Engineer: The target is a glycosyltransferase from Bacillaceae, and the sequence may be just one domain of it.
Target sequence: MPKIDEGLAQHDDLISILIPLRNEERNVPGLVQSLKELHDQNIEVLFLDDHSSDQTYNLLTELTKDRKNFHVRKGKPLPANWVGKVHACHQLSALAKGDYLFL
Starting nanobody, with both chains numbered sequentially: QVQLVESGGGLVQAGGSLRLSCAASGNIRSDDDVGWYRQTPGSQRELVATIGGDLDSGAGNTNYVDSVKGRFTISGDNAKNTVYLQMSSLKPEDTAVYYCNLLRKLGSSRIFRIYWGQGTQVTVSS

Predicted structure:
Amino acid sequence: MPKIDEGLAQHDDLISILIPLRNEERNVPGLVQSLKELHDQNIEVLFLDDHSSDQTYNLLTELTKDRKNFHVRKGKPLPANWVGKVHACHQLSALAKGDYLFL
Amino acid sequence: QVQLVESGGGLVQAGGSLRLSCAASGNIRSDDDVGWYRQTPGSQRELVATIGGDLDSGAGNTNYVDSVKGRFTISGDNAKNTVYLQMSSLKPEDTAVYYCNLLRKLGSSRIFRIYWGQGTQVTVSS
């Protein structure tokens, strides 16, 4: 994960890591493990399951339930004229508590 | 640094109108995204509308949630560094604290700085 230190974030600033996912069941275990290994930053992680039809949501929920700063939410249906990634970004920003967002 | 100040909230009868303003302390860039959100006690903040792109055209990239389409209009004025939410045909269920935010891309394409306003109360009486 890129370091958020381009002169903008301080050590104690909360960083909200926003991760929209769709049909990523193969990648979820490795992703969650990598995020659990971040030790040097004050972080929260917000996963948005964007209508996955595979085990993505179930795996996210099971693998993150032991971490209070990891959150999993289901995405809401996209309006017809919204770009999927931009819509997920706005949904997640509504839930984020941090001053900096990493997508 | 950007500070956002909302104004224009208040008490209005159902069927009435209000115009909310979100004034930024600096320039709103063409690659910024500005959104209006609302929140009732005990609930999560809910997205209402967004605007991105060139605010001066009046036809910036706007999006609305279904519950406000046809009743609310988001717009901007670059000369005033201000984004507006024109609310019409107000219903009691529109009662909430309304917040604006600004998402600003930093350096790389994956990091954003988010700025929030303090919120302004809208109360729609039946």
Structures and verdicts on binding alike come from computation here, not from experiment. The first variant is D33S, in CDR1. What does losing that acid do?

Analyst: D33S is predicted to be neutral, so the working design stays as it is. D33 only grazes the target's H90, whereas S33 hydrogen-bonds to H90 and rests against V86. The whole pose shifts, though: the binder's L47 and N63 both lose the target's W82, and Q44 loses L95. The local gain is probably offset by those losses.

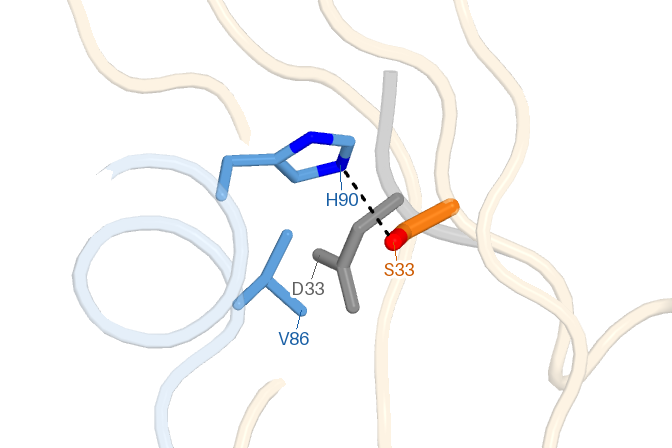
D33S beside the target's V86 and H90, with the old side chain in gray, the new one in orange and the target's residues in blue. Dashes in these pictures mark polar contacts in a single prediction; the description keeps to bonds found in a majority of the models.

Engineer: Next is a double variant, T50I in CDR2 with I111M in CDR3. What happens?

Analyst: The pair is predicted to be beneficial, and both mutations enter the working design. I50 touches the same target residues as T50 did, W82 and H90. At 111, isoleucine meets only the target's F102, while methionine also reaches D5 and Y100. Extra hydrophobic surface is a plausible reason, since isoleucine is greasier than threonine and methionine is longer than isoleucine. The two arrive together, so neither can claim the gain.

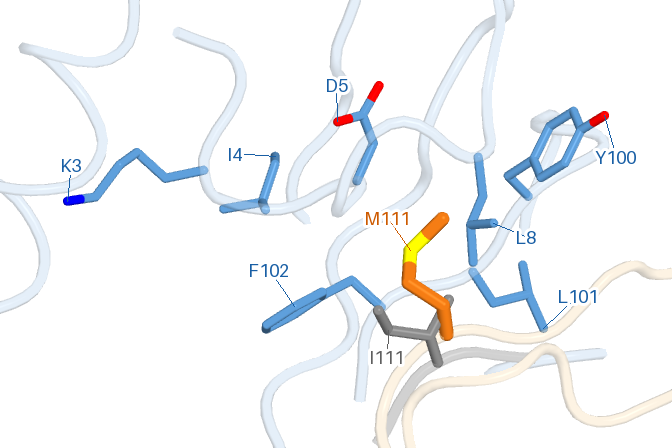
The I111M mutation with the target's K3, I4, D5, L8, Y100, L101 and F102.

Engineer: Now F112Y and I114A, both in CDR3. One adds a hydroxyl and the other trims a side chain.

Analyst: Together they are predicted to be neutral, and neither is kept. Residue 112 still pairs backbone to backbone with the target's L101 and lies against L103. Residue 114 still pairs with the target's D99 in the same way and touches L101, though alanine gives up its side-chain contact with D99. The backbone pairing survives both changes, which may be why so little is lost.

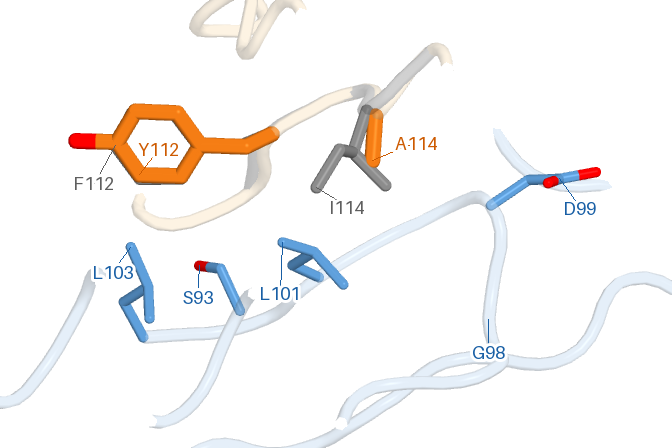
The F112Y and I114A mutations with the target's S93, G98, D99, L101 and L103.

Engineer: Between those two positions sits R113. What does R113F do?

Analyst: It is predicted to be strongly deleterious, and the arginine stays. R113's side chain hydrogen-bonds to the backbone of the target's D99 and lies along D99 and Y100. For F113 the model offers no placement reliable enough to read contacts from. A likely reason for the drop is that phenylalanine has neither a positive charge to set beside acidic D99 nor a group that can hydrogen-bond.

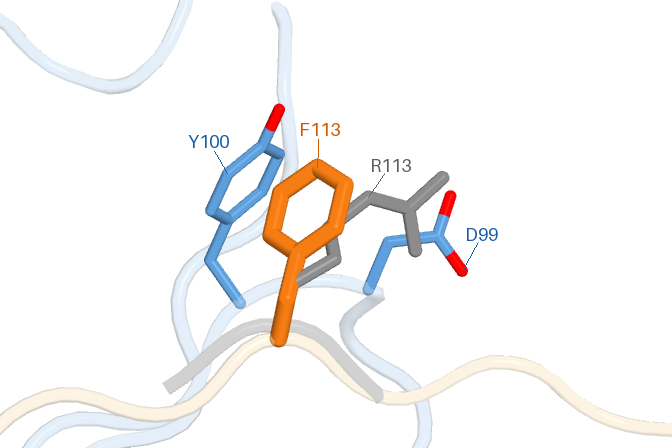
The R113F mutation, laid onto the earlier design's pose, with the target's D99 and Y100.

Engineer: Then R113S, which is small but still polar?

Analyst: R113S is predicted to be deleterious too, and it is not adopted. S113 has only a faint touch on the target's D99 and Y100, and the hydrogen bond to D99's backbone is gone. Nearby, the binder's L106 loses the target's L8, while Y37 gains a hydrogen bond to S93. Serine is probably too short, as well as uncharged, to replace the arginine.

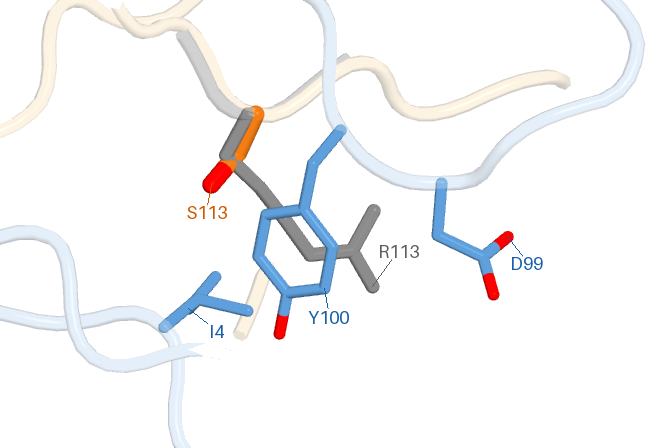
The R113S mutation with the target's I4, D99 and Y100.

Engineer: Back to 112, this time with a charge: F112R.

Analyst: F112R is predicted to be beneficial, and R112 joins the working design. The listed contacts are the same before and after: backbone pairing with the target's L101, and side-chain contact with L103. They therefore don't explain the gain. Arginine does bring a positive charge and a longer, more polar side chain, but which of these matters can't be read from the model.

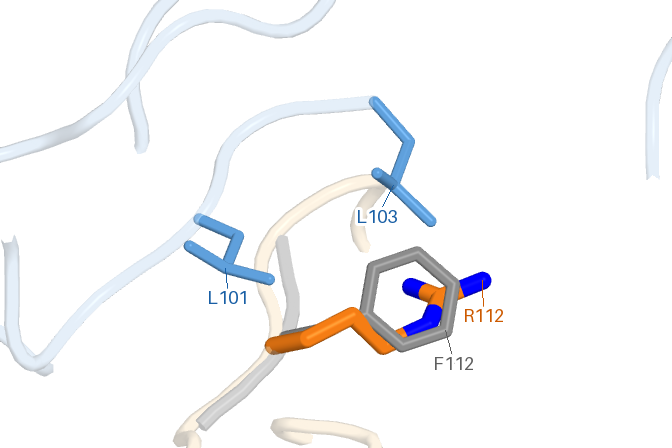
The F112R mutation with the target's L101 and L103.

Engineer: And R113N, in that updated design?

Analyst: R113N is predicted to be strongly deleterious, so R113 remains. N113 does hydrogen-bond to the backbone of the target's D99 and touches Y100, but it loses the arginine's contact along D99. One hydrogen bond evidently isn't enough. The missing positive charge and length are the likeliest cause, which also fits the phenylalanine and serine results.

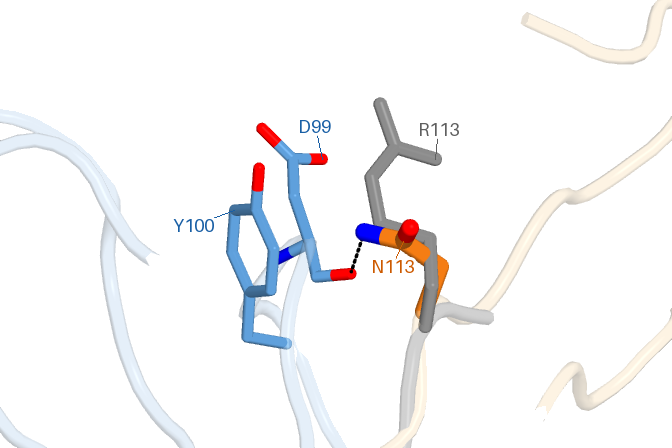
The R113N mutation with the target's D99 and Y100.

Engineer: What about the other end of this stretch of CDR3, with R110L?

Analyst: R110L is predicted to be deleterious, and R110 is retained. Leucine keeps the backbone pairing with the target's L103 and still touches F102. It loses the arginine's side-chain hydrogen bond to L103's backbone, along with its contact with P2. Leucine has no polar group to make that bond, which probably accounts for much of the loss.

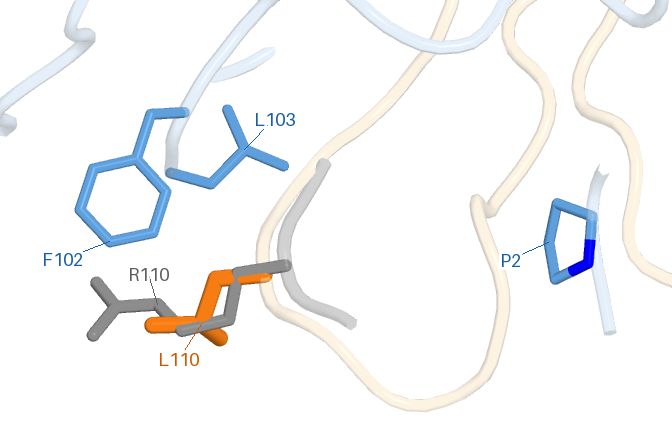
The R110L mutation with the target's P2, F102 and L103.

Engineer: I114L next, a hydrophobic swap on its own.

Analyst: I114L is predicted to be neutral, and the working design keeps isoleucine. L114 holds the backbone pairing with the target's D99 and the contact with L101, losing only the side-chain touch on D99. The two side chains are alike in size and greasiness, so a small effect is unsurprising.

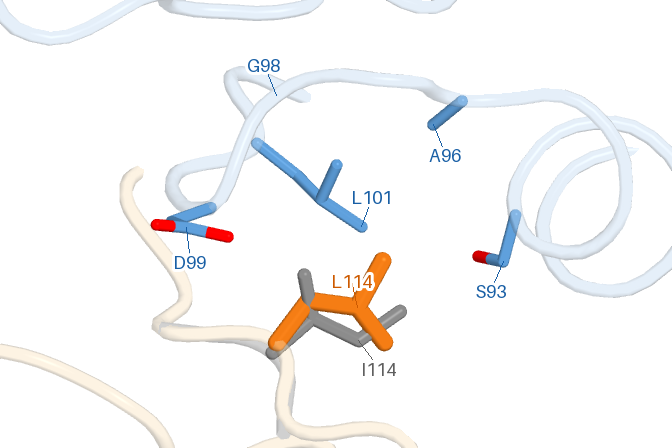
The I114L mutation with the target's S93, A96, G98, D99 and L101.

Engineer: Near the start of CDR3, N101Q lengthens an amide side chain by one carbon. Does that matter?

Analyst: It is predicted to be beneficial, and Q101 is carried forward. N101 has no lasting contact with the target, while Q101 hydrogen-bonds to the target's S93. The extra length probably lets the same amide group reach. Elsewhere, the binder's Y37 also gains a hydrogen bond to S93, and S109 gains one to E6.

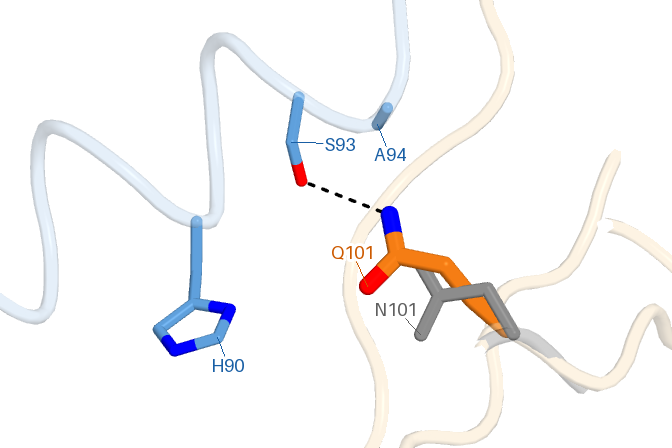
The N101Q mutation with the target's H90, S93 and A94.

Engineer: Now a pair of hydrophobic replacements, D33F in CDR1 and R113I in CDR3.

Analyst: The pair is predicted to be strongly deleterious, and neither is kept. In the current pose D33 hydrogen-bonds to the target's H90; F33 touches H90 without that bond. I113 touches Y100 but loses D99 entirely. Swapping two charged side chains for greasy ones likely costs polar contacts at both sites, though this variant can't divide the blame.

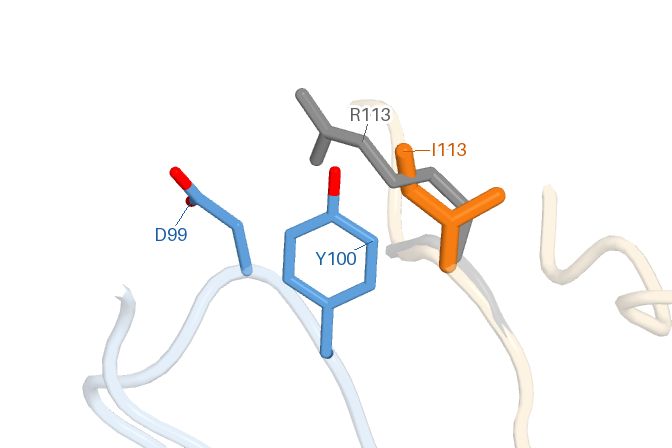
The R113I mutation with the target's D99 and Y100.

Engineer: Y115L, close to the end of CDR3?

Analyst: Y115L is predicted to be neutral, and Y115 stays. Neither side chain makes a steady contact with the target, which is probably why the swap matters so little. Around it, the binder's I114 gains the target's Y100 and M111 loses I15.

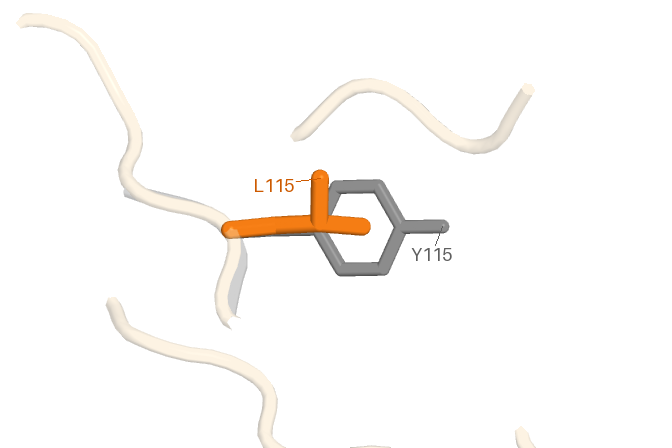
The Y115L mutation, with no target residue close enough to be drawn.

Engineer: Two aromatics together, then: L106Y and S109F, both in CDR3.

Analyst: They are predicted to be deleterious as a pair, and the working design is unchanged. Y106 looks good locally, with hydrogen bonds to the backbone of the target's L8 and A9 while still touching L8 and Y100. F109, however, loses S109's hydrogen bond to E6 and has no steady contact of its own. Phenylalanine can't make that polar bond, a plausible source of the loss, but the two effects aren't separated.

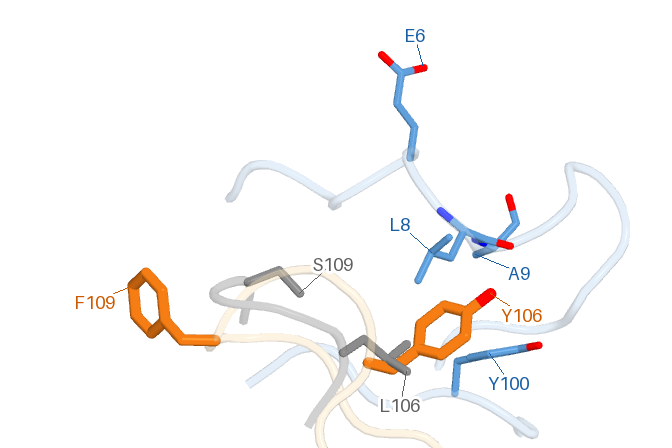
The L106Y and S109F mutations with the target's E6, L8, A9 and Y100.

Engineer: I50P in CDR2, combined with R113S?

Analyst: This pair is predicted to be strongly deleterious and is set aside. I50 sits against the target's W82 and H90, while P50 has only a slight touch on H90. S113 keeps Y100 but loses D99 and the hydrogen bond to its backbone. The binder's E46 also loses its salt bridge with the target's K76. R113S is already unfavorable alone, so proline's own share stays unknown.

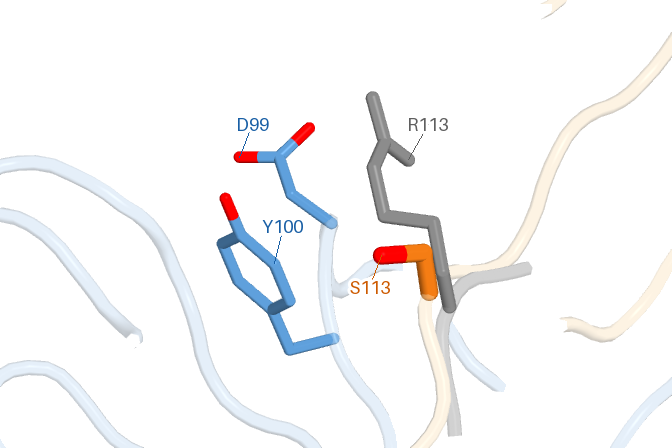
The R113S mutation with the target's D99 and Y100.

Engineer: So what does position 50 do by itself, say with I50Q?

Analyst: I50Q is predicted to be deleterious, and isoleucine stays. Q50 still touches the target's H90 but loses W82. A polar amide is probably a poor match for that broad aromatic surface. The binder's S109 also loses its hydrogen bond to E6, so the damage isn't purely local.

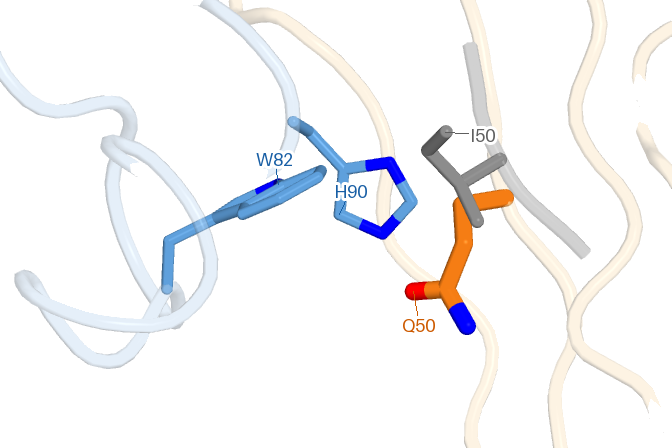
The I50Q mutation with the target's W82 and H90.

Engineer: Returning to CDR3, R112F with R113Y replaces two neighboring arginines with aromatics.

Analyst: The pair is predicted to be strongly deleterious, and both arginines stay. Neither new side chain is placed reliably, so there are no new contacts to interpret. Losing two positive charges at once is a reasonable suspect, but this variant can't say which one matters more.

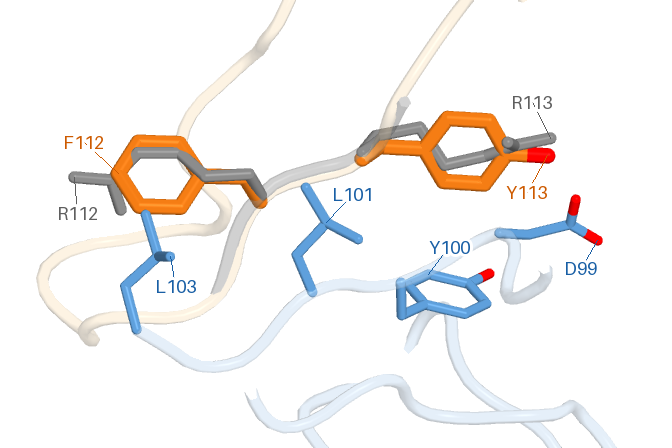
The R112F and R113Y mutations with the target's D99, Y100, L101 and L103.

Engineer: I50M keeps position 50 hydrophobic. Is that enough?

Analyst: It is predicted to be deleterious, so I50 remains. M50 touches the same target residues, W82 and H90, and the binder's Y37 even gains a hydrogen bond to H90's backbone. L47 does lose H90, but the contacts give no clear account of the drop.

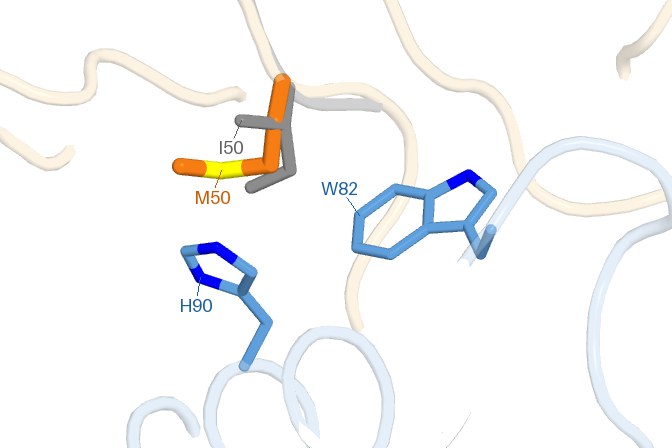
The I50M mutation with the target's W82 and H90.

Engineer: And I50F, paired with I114V?

Analyst: Together they are predicted to be neutral, and neither is adopted. F50 leaves the target's W82 for V86 and H87 while keeping H90. V114 retains every contact I114 makes with D99 and L101. Phenylalanine's large hydrophobic surface may make up for losing W82.

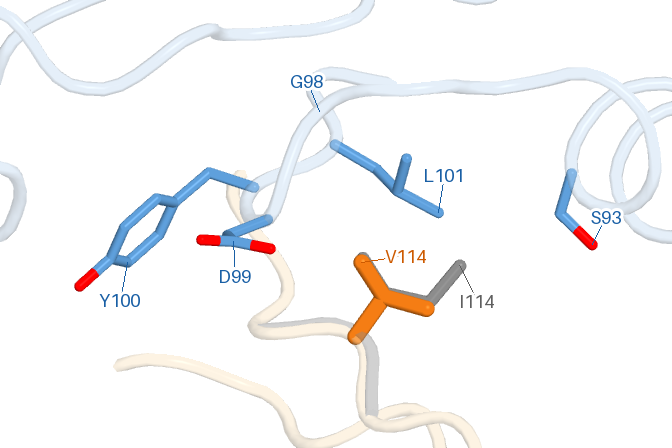
The I114V mutation with the target's S93, G98, D99, Y100 and L101.

Engineer: R112F alone puts the original phenylalanine back. What now?

Analyst: R112F is predicted to be strongly deleterious, and R112 stays. F112 again pairs with the target's L101 and touches L103, just as arginine does. Away from the site, the binder's L47 loses H90 and K69 loses its hydrogen bond to A80's backbone. The direct contacts don't explain the size of the drop, but the direction agrees with the gain from F112R.

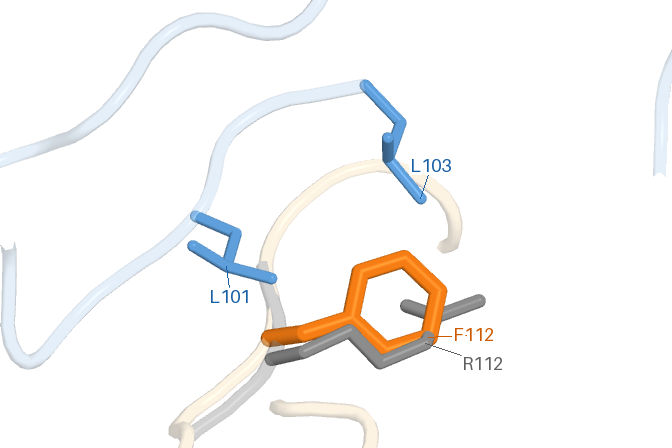
The R112F mutation with the target's L101 and L103.

Engineer: Which design is the overall best, then?

Analyst: It is the working design carrying T50I, N101Q, I111M and F112R. It is predicted to be far better than the start, with moderate confidence in its interface.
Final nanobody: QVQLVESGGGLVQAGGSLRLSCAASGNIRSDDDVGWYRQTPGSQRELVAIIGGDLDSGAGNTNYVDSVKGRFTISGDNAKNTVYLQMSSLKPEDTAVYYCQLLRKLGSSRMRRIYWGQGTQVTVSS

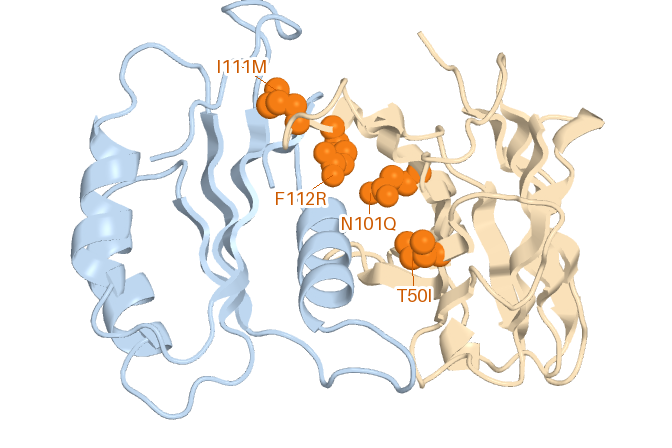
The whole final complex, with the target in pale blue, the binder in pale orange and the side chains that differ from the start as orange spheres.

Engineer: What does this target want from a binder?

Analyst: The predictions favor a CDR3 that pairs, backbone to backbone, with the target's stretch from D99 to L103. R113 is its most sensitive position: every replacement tried there, alone or in company, is unfavorable, so a long, positively charged side chain beside D99 looks best. Arginine is also favored at 110, where it can hydrogen-bond to L103's backbone, and at 112, where it beats phenylalanine in both directions for reasons the contacts leave open.

Against the target's W82 and H90, position 50 favors isoleucine. Glutamine and methionine are both worse, so greasiness alone isn't sufficient, and phenylalanine is tolerated only in a pair. Glutamine at 101 suits S93. Methionine at 111 looks useful, but its gain is shared with T50I.

Position 114 tolerates leucine, and alanine or valine in pairs; Y115 tolerates leucine. What the predictions advise against is removing the arginines at 110, 112 or 113, or putting a polar amide at 50. More tentatively, because the evidence comes from pairs, they caution against proline at 50 and against phenylalanine at 33 or 109.